# A helical minibinder against the circovirus replication-associated protein

The surface that this binder covers on the circovirus replication-associated protein is built from a short helix, a neighboring strand and the loops around them. It offers aromatic side chains, exposed backbone and scattered charges. All structures here are models, and the effects on binding are computed estimates that no experiment has tested.

Target sequence: MREIAEEFSEIYVKHGRGLRELALLIGQKPRDFKTEVIVITGPPGCGKSRWAAEFEGSKYYKMKGDWWDGYCGEEVVIIDDFYGWIPFCELLRLTDRYPHKVPVKGAYVEFTSKTIIITSNTPPGNWYSEEKCCVQAMFRRINRWLIFEIDQFKDAPDCMKPYPINY

Starting binder, 72 residues: MSARMIFIKALAEQLSKVPKEDYEDAFEKVMELGLSDAEFTYIENYLWRNERYELLSKFYKAVRRYRRRKSQ

The binder presents its third and fourth helices to the target. Each mutant is made from, and compared with, the best design so far, called the parent sequence.

## Y42N and E54S

Binder Y42, in helix 3, has no stable contact, while E54, in helix 4, rests against target Q136. Versus the parent sequence, the Y42N/E54S mutant is predicted to bind far worse. No reliable binding arrangement emerges, so the cost of losing the ring cannot be separated from that of shortening the glutamate.

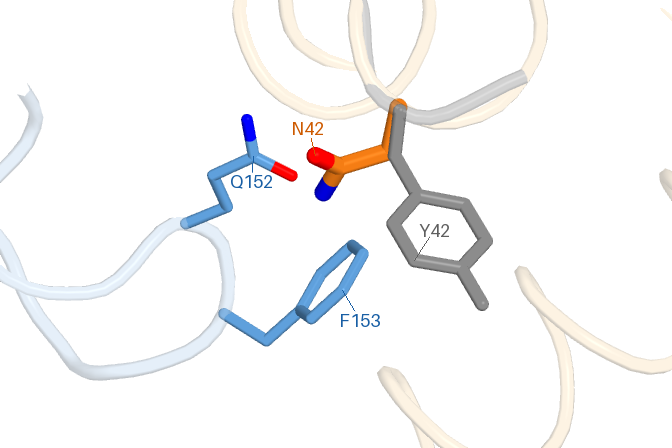
Y42N overlaid on the parent pose near target Q152 and F153, with the old side chain gray, the new one orange and target residues blue. The close-ups each come from a single predicted structure, whose polar contacts are dashed; some don't hold up in repeat predictions, and the text doesn't count them.

## E54S and S57T

E54S again shortens the neighbor of target Q136, and S57T enlarges a serine that grazes target E130, V135, Q136 and F139. Calculations indicate that the pair strongly disfavors complex formation. The binder's placement is uncertain. The shared E54S is one suspect, though branched threonine may also crowd its site.

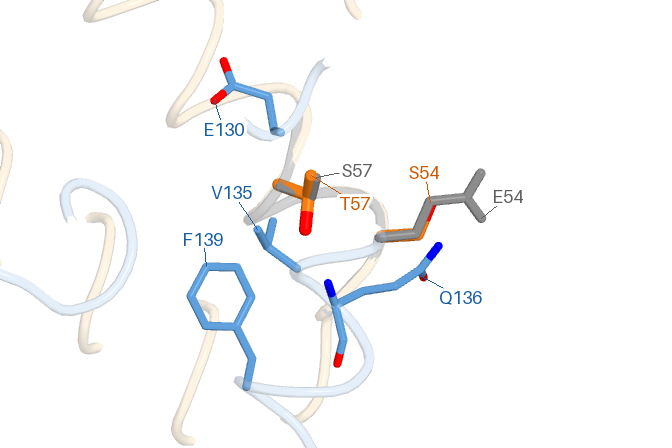
S57T and E54S overlaid on the parent pose, with target E130, V135, Q136 and F139.

## Y53Q and L56I

Consider Y53Q and L56I, both in helix 4. Y53 lies across target Q136, F139 and R140, and L56 also meets F139. The changes are predicted to hurt binding severely, leaving no trustworthy pose. Removing one ring and moving the neighboring side chain's branch point plausibly spoils the nonpolar cover over F139.

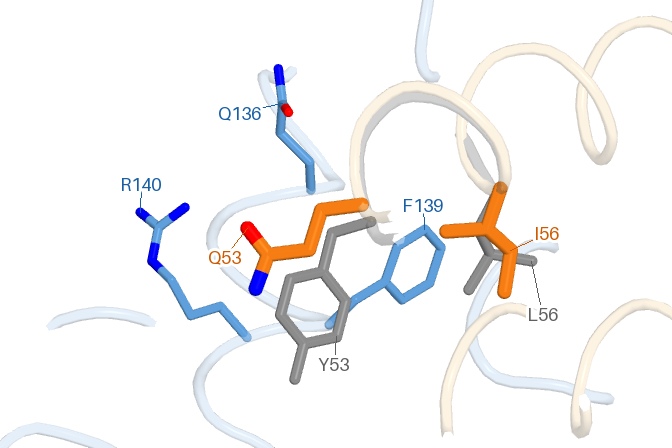
Y53Q and L56I overlaid on the parent pose, with target Q136, F139 and R140.

## N45M and Y53M

Binder N45, in helix 3, sits against target W145, I147 and Y167, while Y53 covers the target helix. In predicted binding, the N45M/Y53M mutant is greatly impaired. It finds no convincing position, which suggests that flexible, nonpolar methionine is a poor substitute for at least one of these shapes.

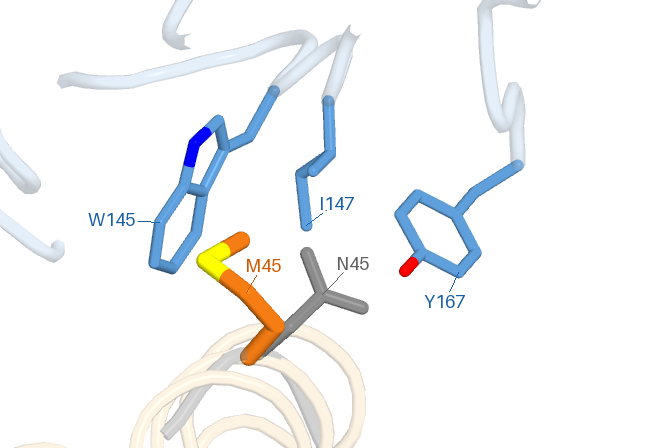
N45M overlaid on the parent pose, with target W145, I147 and Y167.

## W48F and R49Q

In helix 3, W48 hydrogen-bonds to the backbone of target F139 and nestles among F139, I142, N143, R144 and W145. R49 touches target Y167. Against the parent sequence, W48F with R49Q is predicted to bind worse. The pose is doubtful, but phenylalanine lacks tryptophan's ring NH, and losing that donor may matter.

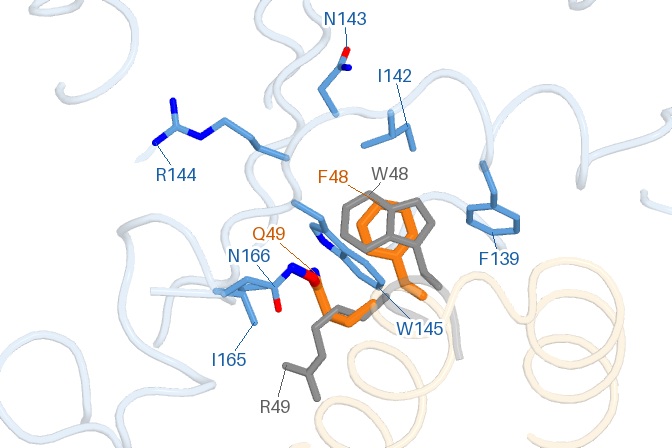
W48F and R49Q beside target F139, I142, N143, R144 and W145.

## N45F and S57K

N45F places a ring where asparagine meets target W145, I147 and Y167, and S57K lengthens the serine near target F139. Modeling indicates that the combination strongly disfavors the complex. No dependable structure results. Both changes add bulk, so either could obstruct a close approach.

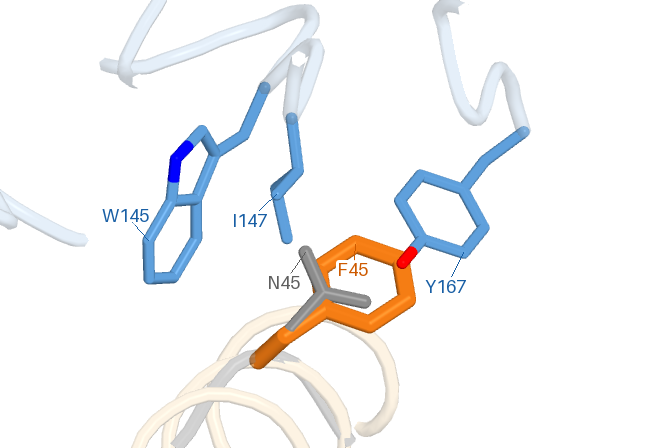
N45F overlaid on the parent pose, with target W145, I147 and Y167.

## W48F and Y60F

Take W48F together with Y60F. Each removes a donor to the target backbone: W48 bonds to F139, and Y60, in helix 4, bonds to G125 while touching P123 and F139. The pair is expected to hurt binding. With the placement unresolved, the recurring W48F could account for the loss without any contribution from Y60F.

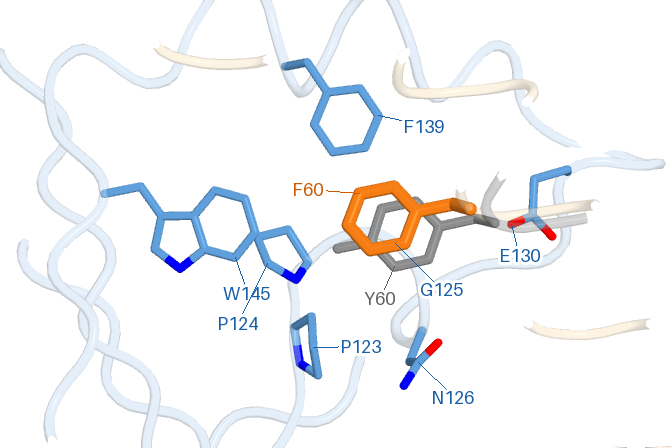
Y60F near target P123, G125, F139 and W145.

## Y53R and K61N

Y53R replaces the ring over target Q136, F139 and R140, and K61N shortens a helix 4 lysine touching target E130. Modeled binding is severely impaired, and no credible pose remains. Arginine may be repelled by R140, while asparagine gives up a charge complementary to E130.

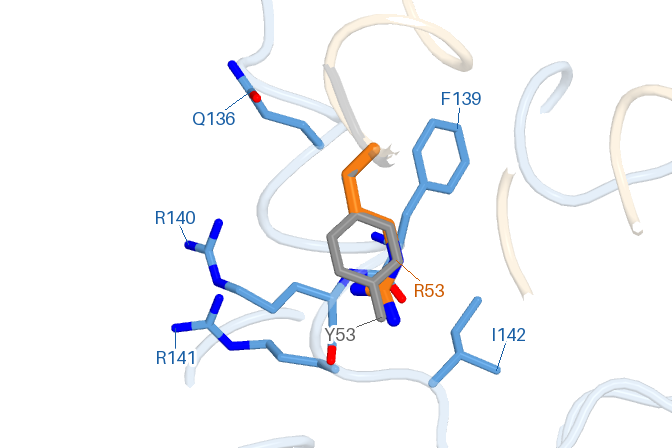
Y53R overlaid on the parent pose, with target Q136, F139 and R140.

## S2P and E54M

S2, in the binder's opening loop, makes no lasting contact, whereas E54 adjoins target Q136. Relative to the parent sequence, S2P with E54M is predicted to bind far worse. The complex is poorly defined. Every replacement of E54 so far accompanies a large loss, hinting that glutamate matters, though its modest contact does not explain why.

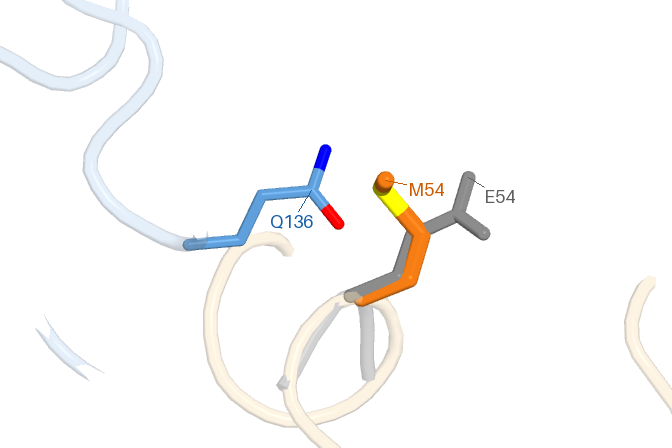
E54M overlaid on the parent pose, with target Q136.

## L56F and R64E

L56 leans on target F139. Farther along helix 4, R64 forms a salt bridge with target E130 and a hydrogen bond to the G125 backbone. Calculations show L56F with R64E strongly disfavoring association, with no reliable pose. The charge reversal probably sets up repulsion with E130, and the larger ring may fit poorly against F139.

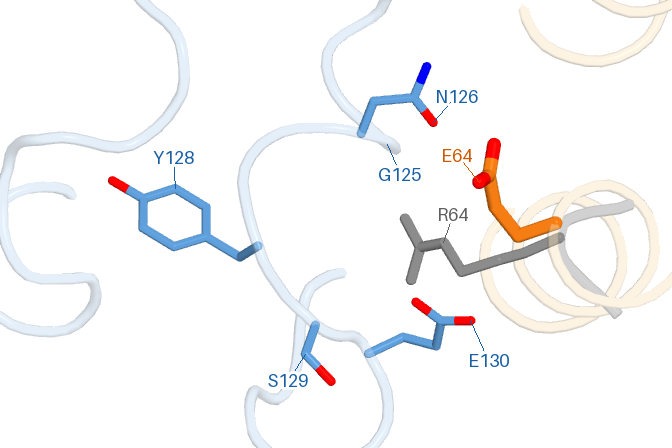
R64E overlaid on the parent pose, with target G125, N126, Y128 and E130.

## E44F and R49Q

Consider E44F and R49Q in helix 3, where E44 brushes target P123 and W145 and R49 meets Y167. Together they are predicted to hurt binding badly. The model cannot place the binder with assurance, and the old contacts offer little explanation, although a rigid ring may need more room than position 44 allows.

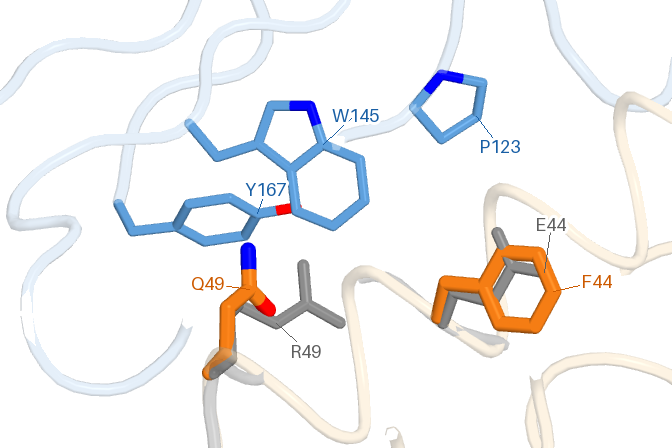
R49Q and E44F overlaid on the parent pose, with target P123, W145 and Y167.

## M5F and L56V

M5F changes a helix 1 residue with no persistent contact, and L56V trims the leucine against target F139. Computed binding is greatly impaired, again without a settled pose. Isoleucine, phenylalanine and valine at position 56 all accompany losses, suggesting a need for leucine's shape, though none is tested alone.

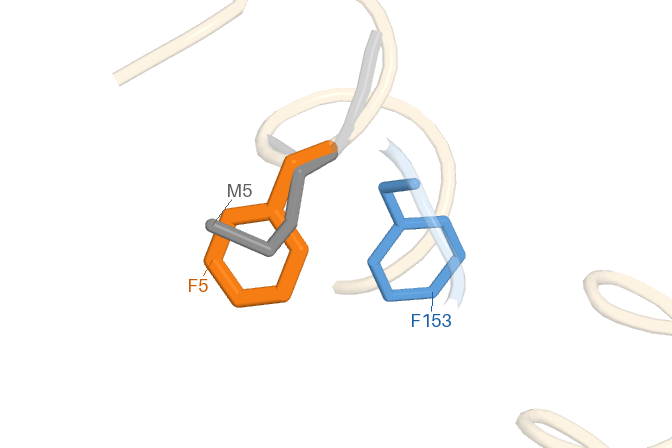
M5F overlaid on the parent pose, with target F153.

## S57A and R64K

S57A removes the hydroxyl that skirts target E130, V135, Q136 and F139. R64K retains the positive charge facing target E130 and G125. Versus the parent sequence, this mutant is predicted to bind far better, and both changes are carried forward.

A57 keeps the same light contacts. K64 preserves the salt bridge and the G125 bond, adds a hydrogen bond to the backbone of target Y128, and lies against N126 and E130. Lysine's compact ammonium group may suit this loop's carbonyls, while alanine is small and favors helices. Either change could supply much of the gain.

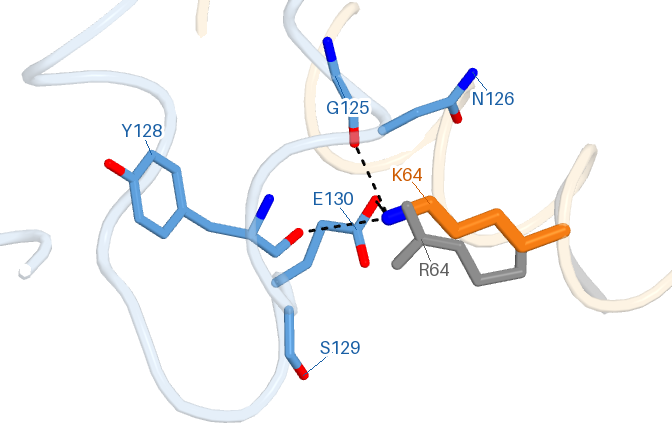
R64K with target G125, N126, Y128, S129 and E130.

## K9I and T41V

K9, in helix 1, has no regular partner, and T41, in helix 3, touches target P123 and I147. Calculations indicate that K9I with T41V favors complex formation, and this mutant becomes the parent sequence.

The binder shifts. I9 reaches target A156, V41 retains I147, and binder M5, I8 and Y42 gather against target F153. Both changes replace polar groups with hydrocarbon, which plausibly helps extend the nonpolar interface to helix 1.

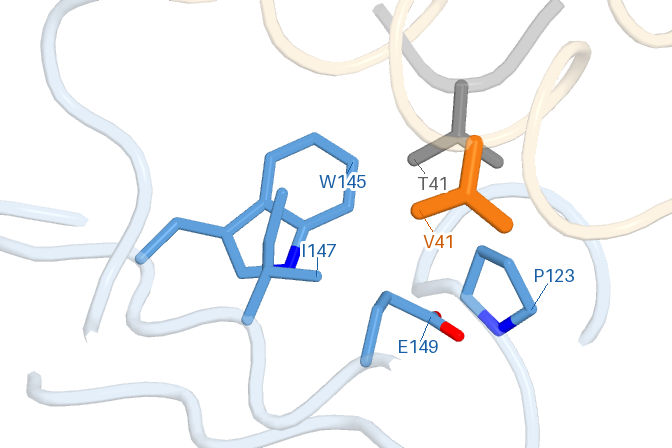
T41V with target P123, W145, I147 and E149.

## W48H and R49Q

Take W48H with R49Q. W48 still occupies the site running from target F139 to W145, while R49 now touches target D158. The changes are predicted to hurt binding and are not kept.

H48 hydrogen-bonds to the backbone of target F139 and I142 but loses contact with N143 and R144. Q49 bonds to the backbone of target P162, and binder M1, E44 and K61 gain contacts. These additions may not offset the smaller ring and the lost charge near D158.

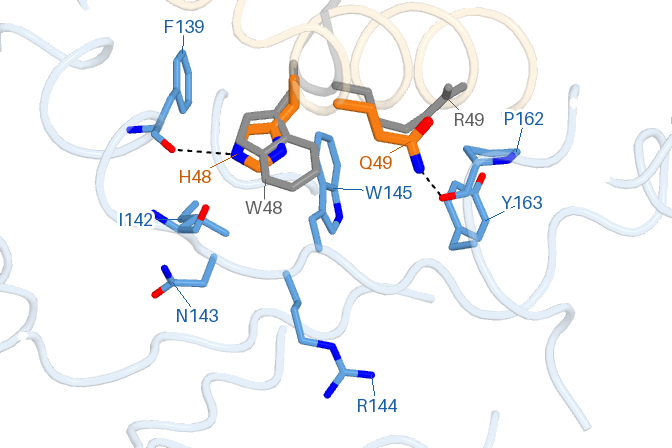
W48H and R49Q with target F139, I142, W145 and P162.

## K58D and Y60V

In helix 4, K58 has no stable target contact, while Y60 touches target P123, G125 and F139 and bonds to the G125 backbone. In predicted binding, the K58D/Y60V mutant is improved, and it becomes the parent sequence.

D58 also makes no lasting contact, and V60 touches only G125. Binder M1 gains target P157 and V41 regains P123, while I8 leaves F153. Tyrosine's hydrogen bond thus appears dispensable. A smaller residue might let the binder settle differently, or the charge reversal might help, but the contacts alone do not explain the gain.

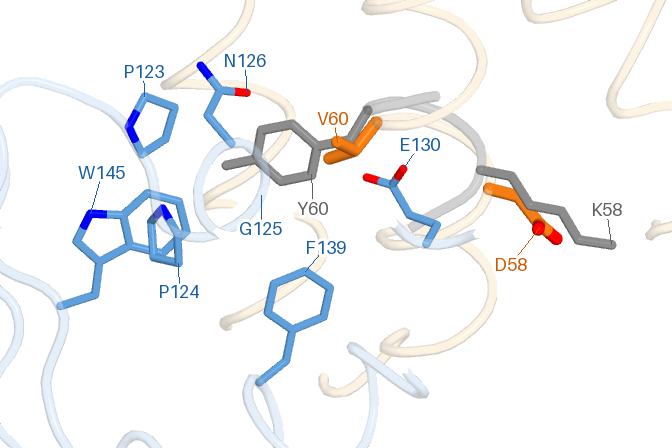
Y60V and K58D, with target P123, G125, F139 and W145.

## E44Q and W48H

E44Q neutralizes the glutamate skimming target P123 and W145, and W48H shrinks the ring bonded to target F139. This mutant is predicted to bind about as well as the parent sequence, which is retained.

Q44 rests on target W145, and H48 again bonds to the F139 and I142 backbone. Binder N45 adds a bond to the W145 backbone, and I8 returns to F153. Histidine keeps a ring donor, and these gains may compensate for its smaller surface.

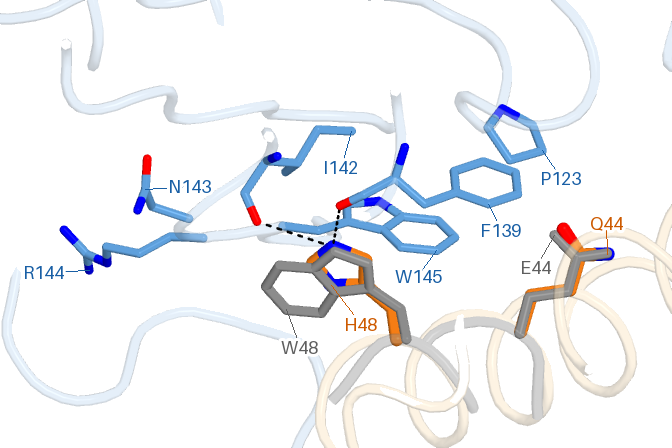
W48H and E44Q with target P123, F139, I142 and W145.

## A38R and R49Q

A38, in helix 3, lightly touches target E149, Q152 and F153, while R49 no longer has a consistent partner. Calculations indicate that A38R with R49Q is roughly neutral toward complex formation, so the parent sequence stands.

R38 lies against target F153, Q49 bonds to the backbone of target C159, and binder Y42 bonds to target E149. Such polar contacts may only repay the cost of displacing water.

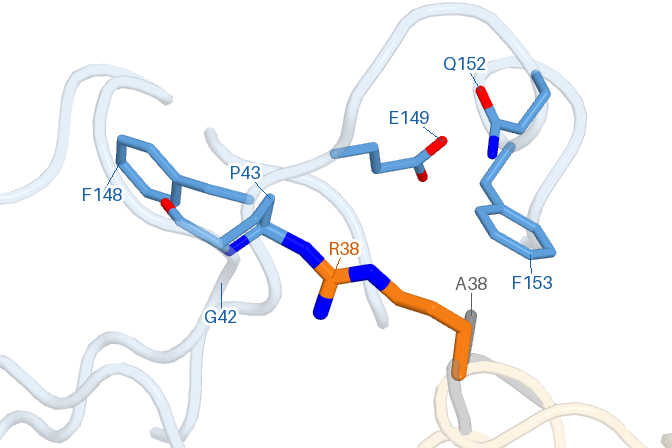
A38R with target E149, Q152 and F153.

## E44Q and W48F

Consider E44Q, beside target P123 and W145, combined with W48F in the site around target F139. The pair is predicted to hurt binding severely and is not kept.

The binder moves, neither new residue holds a target contact, and binder M1 loses P157. This mutant differs from the neutral E44Q/W48H mutant only at position 48, so phenylalanine accounts for the gap between them. Its inability to donate a hydrogen bond is the likely reason.

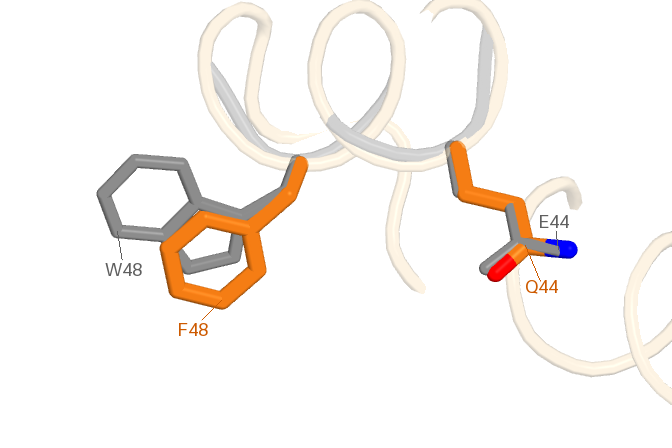
W48F and E44Q, with the parent binder laid onto the mutant's pose and no target residue in view.

## The resulting design

The best design carries K9I, T41V, S57A, K58D, Y60V and R64K. It is predicted to bind far better than the starting binder, and its interface is modeled with confidence.

Final sequence: MSARMIFIIALAEQLSKVPKEDYEDAFEKVMELGLSDAEFVYIENYLWRNERYELLADFVKAVKRYRRRKSQ

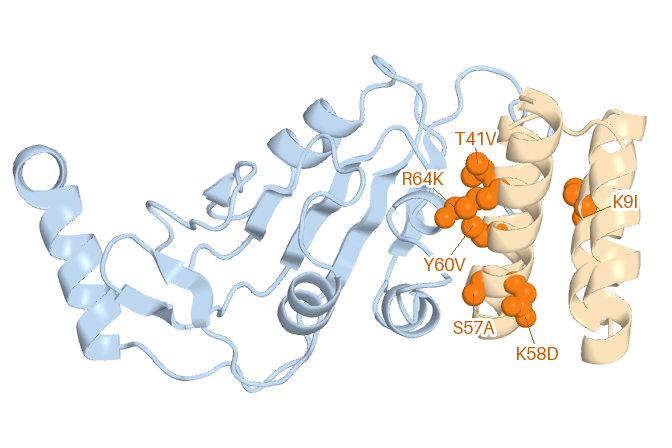
The final complex, with the target pale blue, the binder pale orange and the changed side chains as orange spheres.

## What the target wants

The predictions favor a ring that can donate a hydrogen bond at binder position 48, directed at the backbone of target F139. Tryptophan serves, and histidine is tolerated alongside E44Q. They also favor Y53 and L56 over F139, a small residue at 57, and lysine at 64 to engage target E130 and the G125 and Y128 backbone. Valine suffices at 60, in company with D58.

Elsewhere, the models favor mainly nonpolar contacts: binder V41 against target P123 and I147, M5 and Y42 against F153, and I9 against M160. Compact N45 lies against target W145 and I147.

The clearest thing to avoid is phenylalanine at 48. The predictions also disfavor a negative charge at 64, added bulk at 45 or 57, and replacements of Y53, E54 or L56, although these cautions rest on paired changes whose separate effects are unknown.